User: The target is a DUF4286 family protein from Actinomycetes, possibly just one domain: MTKRRYEILLPAEFNDGRLVMDACPMCVPESLKEVSDTFGAFTFRPDAAVGNWTADGRRYQDRLFALIVDVDDTAEHRAWIAHFKAHLLQRFEQLEIYVTSYPIDVH

The starting design is a 66-residue minibinder: RRERREEKRRKAEKLLRKLAKYARKSPNPQARLLFFYVSFIILQLVDRDIDFDEEEFIFAFRAAIQ

This is the structural model for those sequences.
């Protein structure tokens, strides 16, 4: 009955600077397929965010894709998302992937 | 039949590498979105063991992102 929106930010680049779409063209579509196979729907925004941060006096700019899925708020789905995040960490070679969620009302 | 699906998957990856290059070089602001949408479709074809023509996809994709 209650729906929950999950927002998953995927990097456009690997940590070494290679573009994901060039170095691993299957990485994003496989992630979309996993969500689609499980829940039947998703929203994907390939220009959703640009992150900026400074380290050692240098400016860095990250591009992020947003994968959004709205599902029934169940323990089973929360467990699935946690498992999916683990897959994404491996696939995108990341130490962290930003996953947030919140309850929503769908009208 | 597992081996056939793996060959079709390798064919799909080769095709996607070509499409990614066209999308990256395109001045069309929708090219990246279209690449991801088409790449999702191609994976659905592989999953369903449906044959596809690489040259037809390349031609249609390039026309769409002109």
């Amino acid at each position: 009955m209650t729906k929950r929106r999950y927002e998953i930010l995927l990097p456009a680049e690997f940590n070494d600077g290679r573009l994901v779409m060039d170095a691993c063209p299957m990485c994003v579509p496989e992630s979309l397929k996993e969500v689609s196979d499980t829940f039947g729907a998703f929203t994907f925004r390939p220009d959703a965010a640009v992150g900026n941060w400074t380290a050692d006096g240098r400016r860095y700019q990250d591009r992020l894709f947003a994968l959004i899925v709205d599902v029934d708020d169940t323990a089973e789905h929360r467990a699935w998302i946690a498992h999916f995040k683990a897959h994404l960490l491996q696939r995108f070679e990341q130490l962290e992937i930003y996953v947030t969620s919140y309850p929503i009302d769908v009208h | 039949r597992r081996e056939r699906r793996e060959e079709k998957r390798r064919k799909a990856e080769k095709l996607l590498r070509k499409l990614a290059k066209y999308a990256r070089k395109s001045p069309n602001p929708q090219a990246r979105l279209l690449f991801f949408y088409v790449s999702f479709i191609i994976l659905q074809l592989v999953d369903r063991d449906i044959d596809f023509d690489e040259e037809e996809f390349i031609f249609a994709f390039r026309a769409a992102i002109q």

How does it sit?

Advisor: All structures and binding outcomes here are predictions, with no measured affinities behind them. The binder's first helix lies along target Met21, Asp22, Pro25 and Met26, with binder Arg9 pairing with target Glu30. On the second helix, Phe36 nestles among target Val28, Phe44, Pro46 and Phe65, while Phe40 meets target Leu32, Lys33, Ser36 and Phe42. Each mutant is built on and compared with the template, meaning the best design so far.

User: Binder Ala20 touches target Met21, while Ile50 has no lasting target contact. Is A20H/I50E a gain, a loss or neutral for binding?

Advisor: A predicted gain, making it the template. His20 hydrogen-bonds to the target's Met21 backbone and reaches its Pro25, though binder Arg9 loses its contacts. Glu50 stays off the interface, so histidine's reach is the likelier cause, but neither substitution is tested alone.

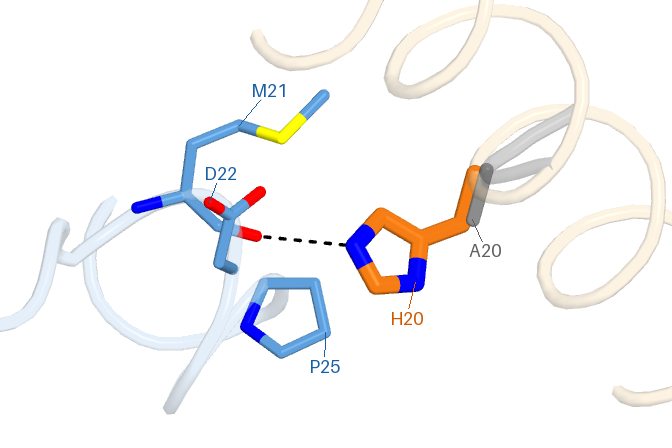
A20H by target Met21, Asp22 and Pro25, with the old binder overlaid on the new pose (old side chain gray, new orange, target blue). Throughout, dashed lines are the polar contacts of just the one model drawn; the text counts only contacts that most of the models share.

User: Binder Phe35 now rests on target Pro25. Does F35Y improve, impair or maintain binding?

Advisor: It likely impairs it, so the template stays. Tyr35 touches target Met21 and Pro25, while binder Ser39 loses target Met26. The hydroxyl may fit awkwardly in this particular setting, but the contacts give no clear explanation.

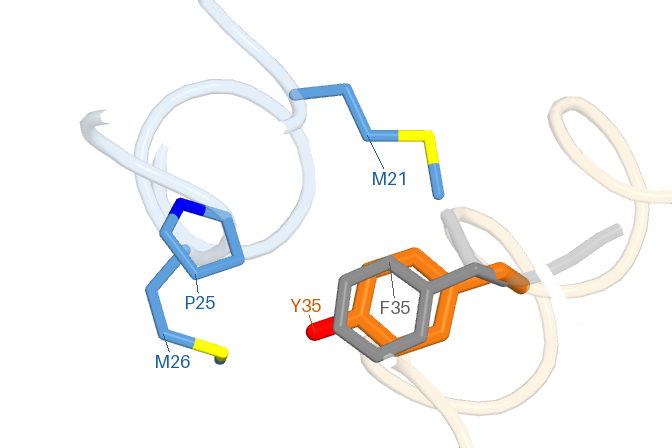
F35Y near target Met21, Pro25 and Met26.

User: Binder Arg24 touches target Met21 and pairs with Asp22; binder Leu43 contacts target Met26, Pro29, Glu30 and Lys33. Does R24A/L43Y compromise binding?

Advisor: Yes, severely, in the prediction, and it is dropped. No reliable binding mode emerges. Alanine cannot form the salt bridge and tyrosine may crowd the target helix; either could be responsible.

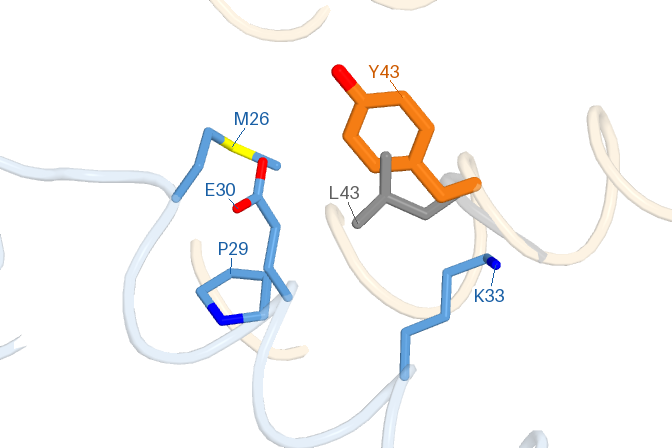
L43Y overlaid on the earlier pose, by target Met26, Pro29, Glu30 and Lys33.

User: Binder Tyr37 leans on target Phe44 and hydrogen-bonds to its backbone, while Leu45 is off the interface. How would you label Y37G/L45G?

Advisor: A large predicted loss, so it is discarded. Neither glycine engages the target, and binder residues 33, 39 and 43 each lose contact too. Besides removing the tyrosine's hold, the glycines probably loosen the second helix.

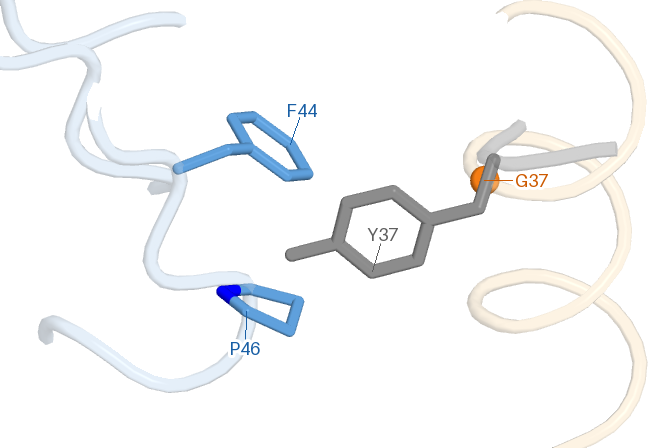
Y37G near target Phe44 and Pro46.

User: Binder Gln44 grazes target Ser36, and Ile58 lies away from the target. What is your estimate for Q44D/I58A?

Advisor: It likely improves binding and becomes the template. Asp44 meets target Lys33, whose positive charge may outweigh repulsion from nearby target Asp37. Ala58 makes no contact, though it could contribute indirectly.

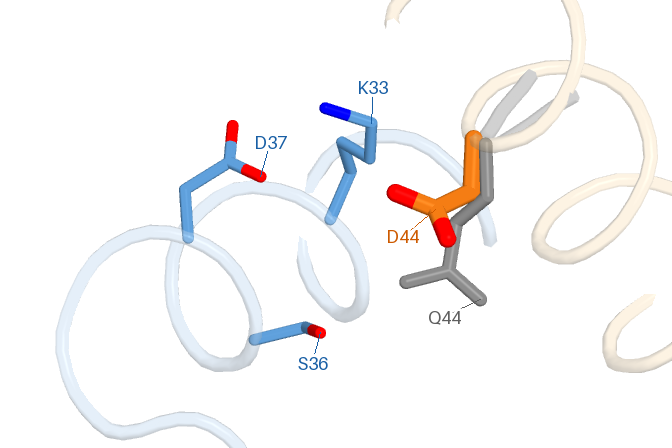
Q44D beside target Lys33, Ser36 and Asp37.

User: Binder Leu43 spans target Met26, Pro29, Glu30 and Lys33. Does L43A weaken binding?

Advisor: No, it is a predicted improvement and is carried forward. Ala43 touches only target Pro29. Binder Arg9 regains target Met26 and the Glu30 salt bridge, while binder His20 loses its backbone hydrogen bond. A smaller side chain probably lets the helices settle together more comfortably.

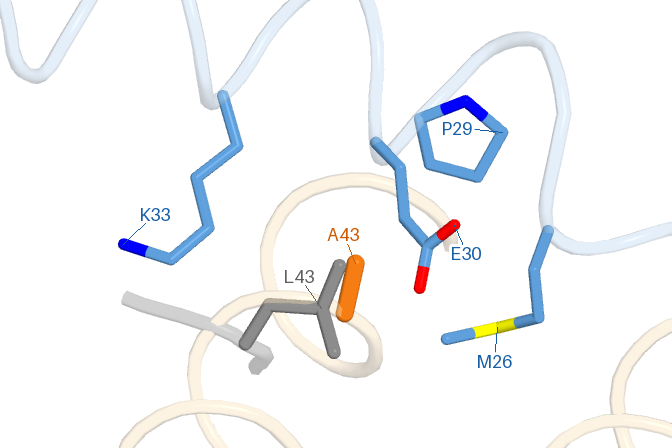
L43A facing target Met26, Pro29, Glu30 and Lys33.

User: Binder Arg32 hydrogen-bonds to the target's Pro46 backbone and pairs with its Asp47, close to its Arg63. Binder Ser39 touches target Pro29. Is R32N/S39Y a gain, a loss or neutral?

Advisor: A large predicted loss, leaving the template unchanged. The model cannot place this mutant with any certainty. Tyrosine may be too big for serine's space against the target helix, though losing arginine's interactions could also matter.

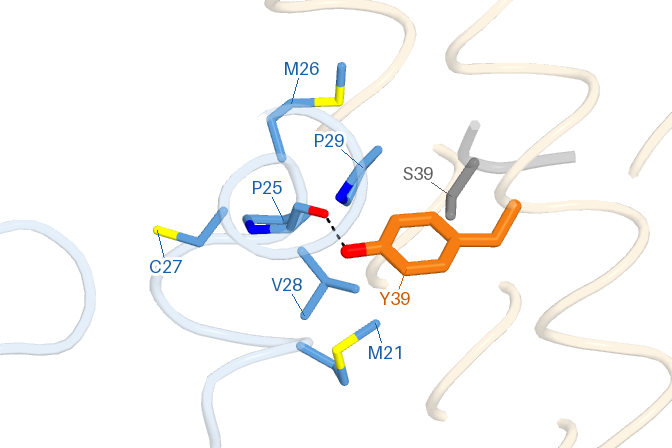
S39Y near target Met21, Pro25, Met26, Val28 and Pro29.

User: Binder Leu33 touches target Pro46, and binder Phe35 touches target Met21. What should L33I/F35L do to binding?

Advisor: Likely maintain it, so the template stands. Ile33 only brushes target Pro46, and Leu35 keeps target Met21. Both positions seem to tolerate some variety in hydrophobic shape.

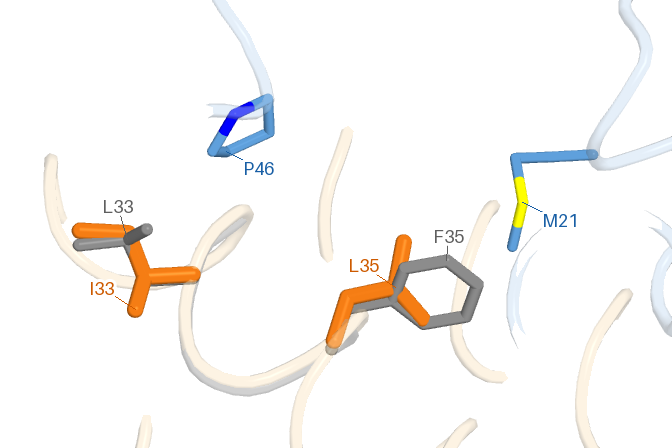
L33I/F35L by target Met21 and Pro46.

User: Binder Phe36 sits among target Met21, Val28, Phe44, Pro46 and Phe65. Binder Asp47 pairs with target Lys33, near target Asp37. Does F36Y/D47A compromise binding?

Advisor: Yes, it is predicted to, and is set aside. Tyr36 loses target Val28, and Ala47 touches target Lys33 without a salt bridge. A hydroxyl in an oily pocket and the missing charge pair are both plausible costs.

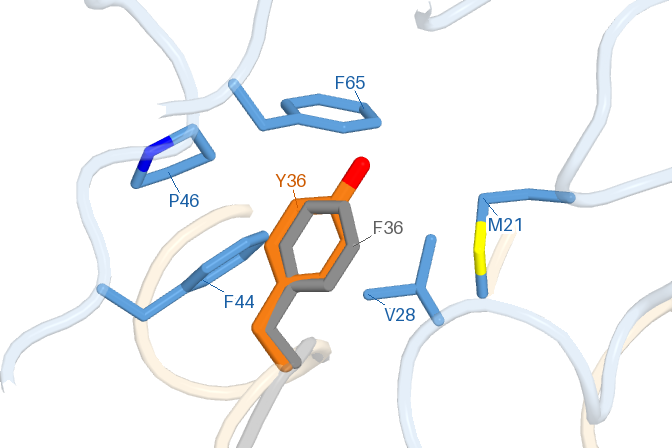
F36Y among target Met21, Val28, Phe44, Pro46 and Phe65.

User: Binder Glu13 touches target Pro25 and Met26, Arg32 holds target Pro46 and Asp47, and Phe36 occupies the pocket. Which label fits E13D/R32L/F36L?

Advisor: A predicted loss; the template stays. Asp13 keeps only target Pro25, Leu32 lies against target Met21 and Pro46, and Leu36 no longer reaches target Val28 or Phe65. An underfilled pocket is a reasonable suspect, but the substitutions cannot be separated.

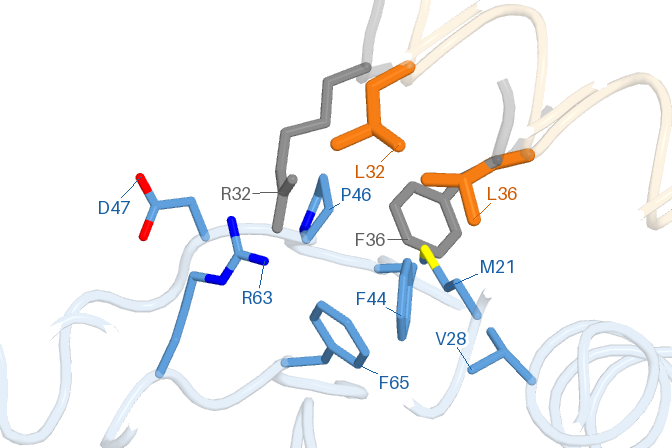
R32L/F36L near target Met21, Val28, Phe44, Pro46, Asp47, Arg63 and Phe65.

User: With those same contacts at binder Arg32 and Phe36, does R32K/F36Y improve, impair or maintain binding?

Advisor: It likely impairs it and is not kept. Lys32 retains the salt bridge to target Asp47 but not the backbone hydrogen bond. Tyr36 keeps all of phenylalanine's neighbors. Both mutants carrying Tyr36 fare worse, suggesting that the pocket dislikes a hydroxyl, though neither isolates it.

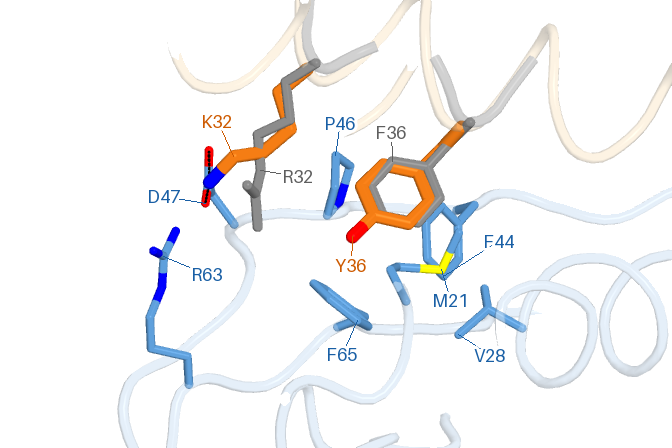
R32K/F36Y near target Met21, Val28, Phe44, Pro46, Asp47, Arg63 and Phe65.

User: Binder Arg9 contacts target Met26 and Glu30, binder Ala12 grazes that methionine, and binder Ala43 touches target Pro29. Does R9K/A12F/A43P hurt binding?

Advisor: Yes, the predicted damage is large, and the template remains. No convincing complex forms. Proline lacks the backbone hydrogen that a helix needs and may distort this one, while Phe12 could crowd target Met26.

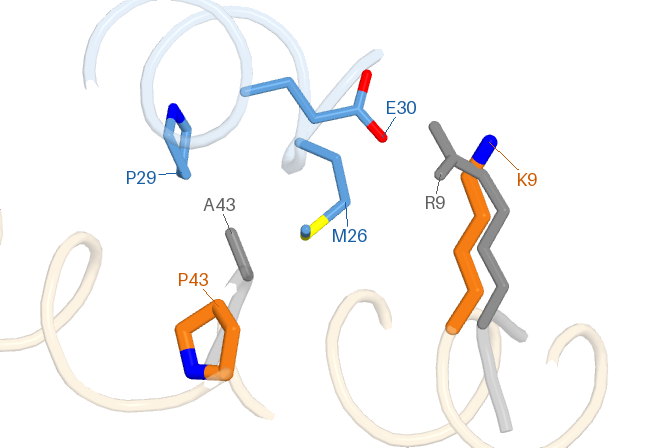
R9K/A43P by target Met26, Pro29 and Glu30.

User: Binder Arg9 touches target Met26 and pairs with Glu30; binder Glu13 touches target Pro25 and Met26. How does R9N/E13I classify?

Advisor: As a predicted loss, so it is dropped. Asn9 only skims its target partners, Ile13 keeps just target Pro25, and binder Val46 loses target Met26. Asparagine may be too short to secure this end of the interface.

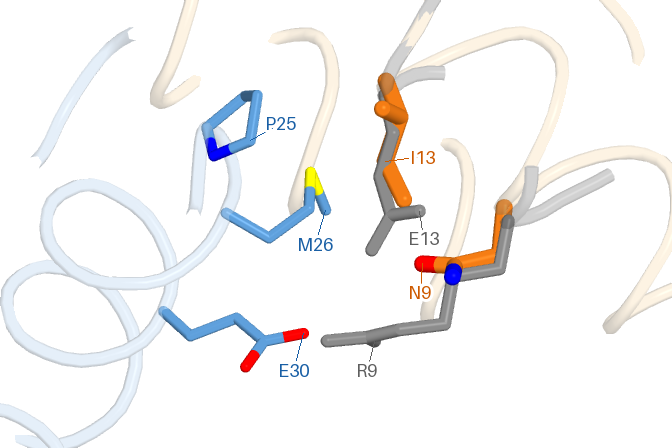
R9N/E13I near target Pro25, Met26 and Glu30.

User: Binder Arg9 still holds target Met26 and Glu30, and binder Phe35 touches target Met21. What is your estimate for R9H/F35Y?

Advisor: It likely improves binding and becomes the template. His9 lies against target Met26 and hydrogen-bonds to target Glu30, while Tyr35 keeps target Met21. Binder Ala12 takes over from Glu13 in touching target Met26. F35Y alone fared worse earlier, which points toward histidine, but the template has changed since then.

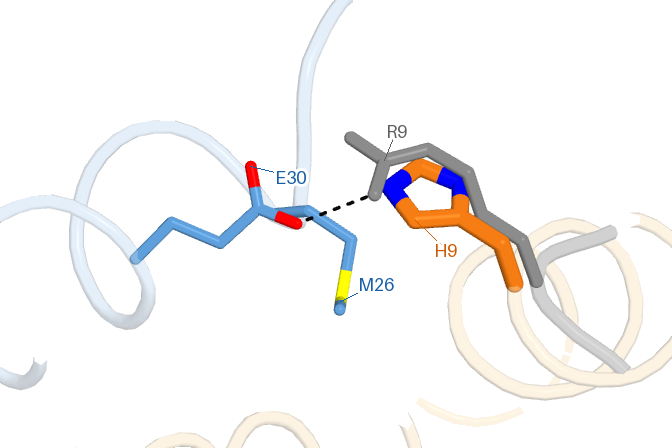
R9H beside target Met26 and Glu30.

User: Binder Glu13, Leu33 and Tyr35 touch target Pro25, Pro46 and Met21, respectively. Does E13R/L33Y/Y35F compromise binding?

Advisor: No, it is predicted to roughly match the template, which stays. Arg13 adds target Met26, Tyr33 adds a hydrogen bond to target Asp47, and Phe35 keeps target Met21. The extra contacts bring no net benefit, perhaps because these positions are permissive.

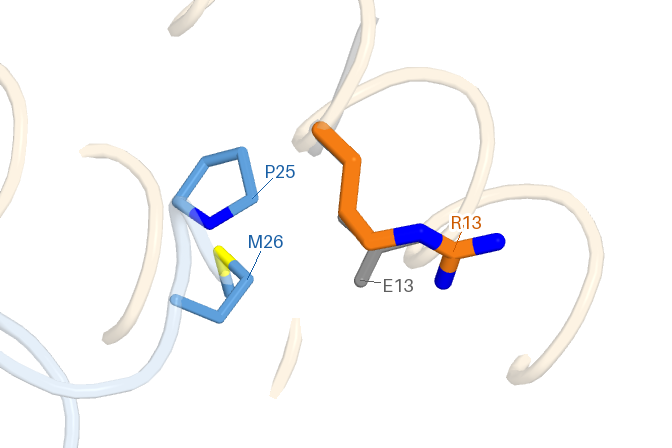
E13R near target Pro25 and Met26.

User: Binder Glu13 touches target Pro25, and binder Arg24 now just brushes target Leu19 and Asp22. Is E13Y/R24N a gain, a loss or neutral?

Advisor: A large predicted loss, and it is discarded. Tyr13 keeps target Pro25, while Asn24 leaves the interface. Such small contact changes do not explain the drop. Both mutants lacking Arg24 fare far worse, so its attraction to target Asp22 may matter, though each carries another substitution.

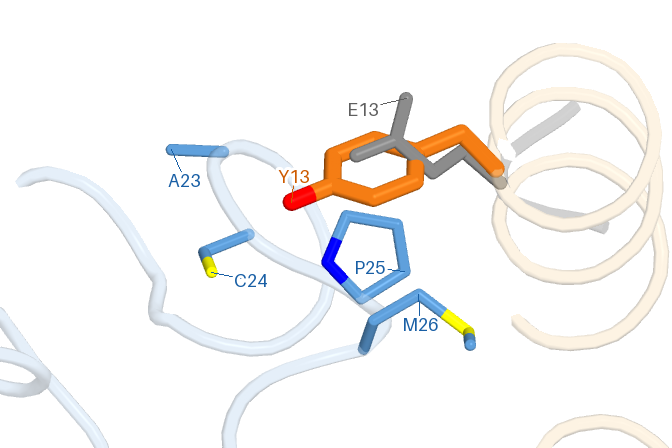
E13Y by target Ala23, Cys24, Pro25 and Met26.

User: Binder Ala43 rests against target Pro29. Does A43F improve, impair or maintain binding?

Advisor: It likely impairs it greatly, so alanine stays. The model finds no dependable docking arrangement. With alanine outperforming leucine and this lone substitution so disruptive, the site probably lacks room for an aromatic ring.

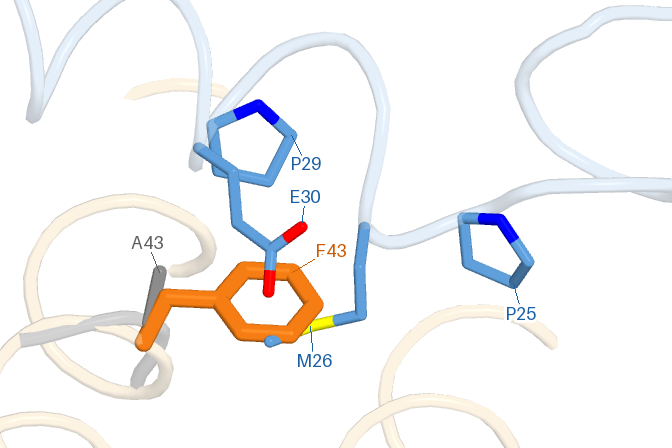
A43F overlaid on the earlier pose, by target Pro25, Met26, Pro29 and Glu30.

User: Binder Arg4 and Ala23 make no lasting target contacts, while Arg32 hydrogen-bonds to the target's Pro46 backbone. Does R4T/A23V/R32L compromise binding?

Advisor: No, it is a predicted improvement and becomes the template. Thr4 and Val23 stay off the interface. Leu32 settles against target Met21 and Pro46, plausibly extending the hydrophobic patch while removing a positive charge near target Arg63. It also appeared in a poorer mutant, alongside E13D/F36L, so its own contribution remains unproven.

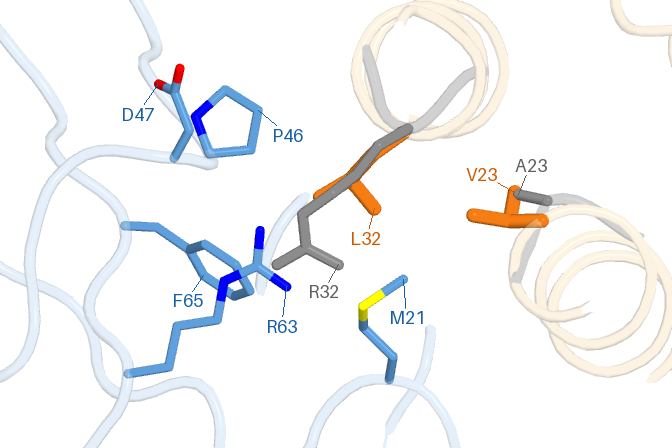
A23V/R32L with target Met21, Pro46, Asp47, Arg63 and Phe65.

User: Which design is best overall, and what does this target want?

Advisor: That last mutant, R4T/R9H/A20H/A23V/R32L/F35Y/L43A/Q44D/I50E/I58A relative to the start, has far better predicted binding and a confidently modelled interface: RRETREEKHRKAEKLLRKLHKYVRKSPNPQALLLYFYVSFIIADLVDRDEDFDEEEFAFAFRAAIQ

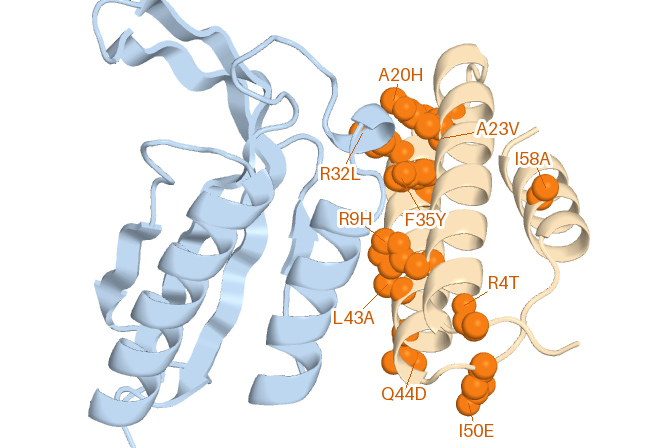
The final complex, with the target pale blue, the binder pale orange and side chains differing from the start as orange spheres.

The predictions favor a hydrophobic center on the binder's second helix: Phe36 in the pocket of target Val28, Phe44, Pro46 and Phe65, Phe40 beside it, though never varied, and Leu32 over target Met21 and Pro46. Facing target Pro29, they favor small side chains, with alanine at binder 43 and serine retained at 39.

Around that center they favor polar partners: binder His9 for target Glu30, binder His20 and Arg24 for target Asp22, and binder Asp44 and Asp47 for target Lys33. Binder positions 13, 33 and 35 appear more flexible, depending on context.

The clearest thing to avoid is bulk at binder 43. With less certainty, since these came in combinations, the predictions also disfavor tyrosine at 39, tyrosine or leucine at 36, losing Arg24 or Tyr37, and glycine or proline within the second helix.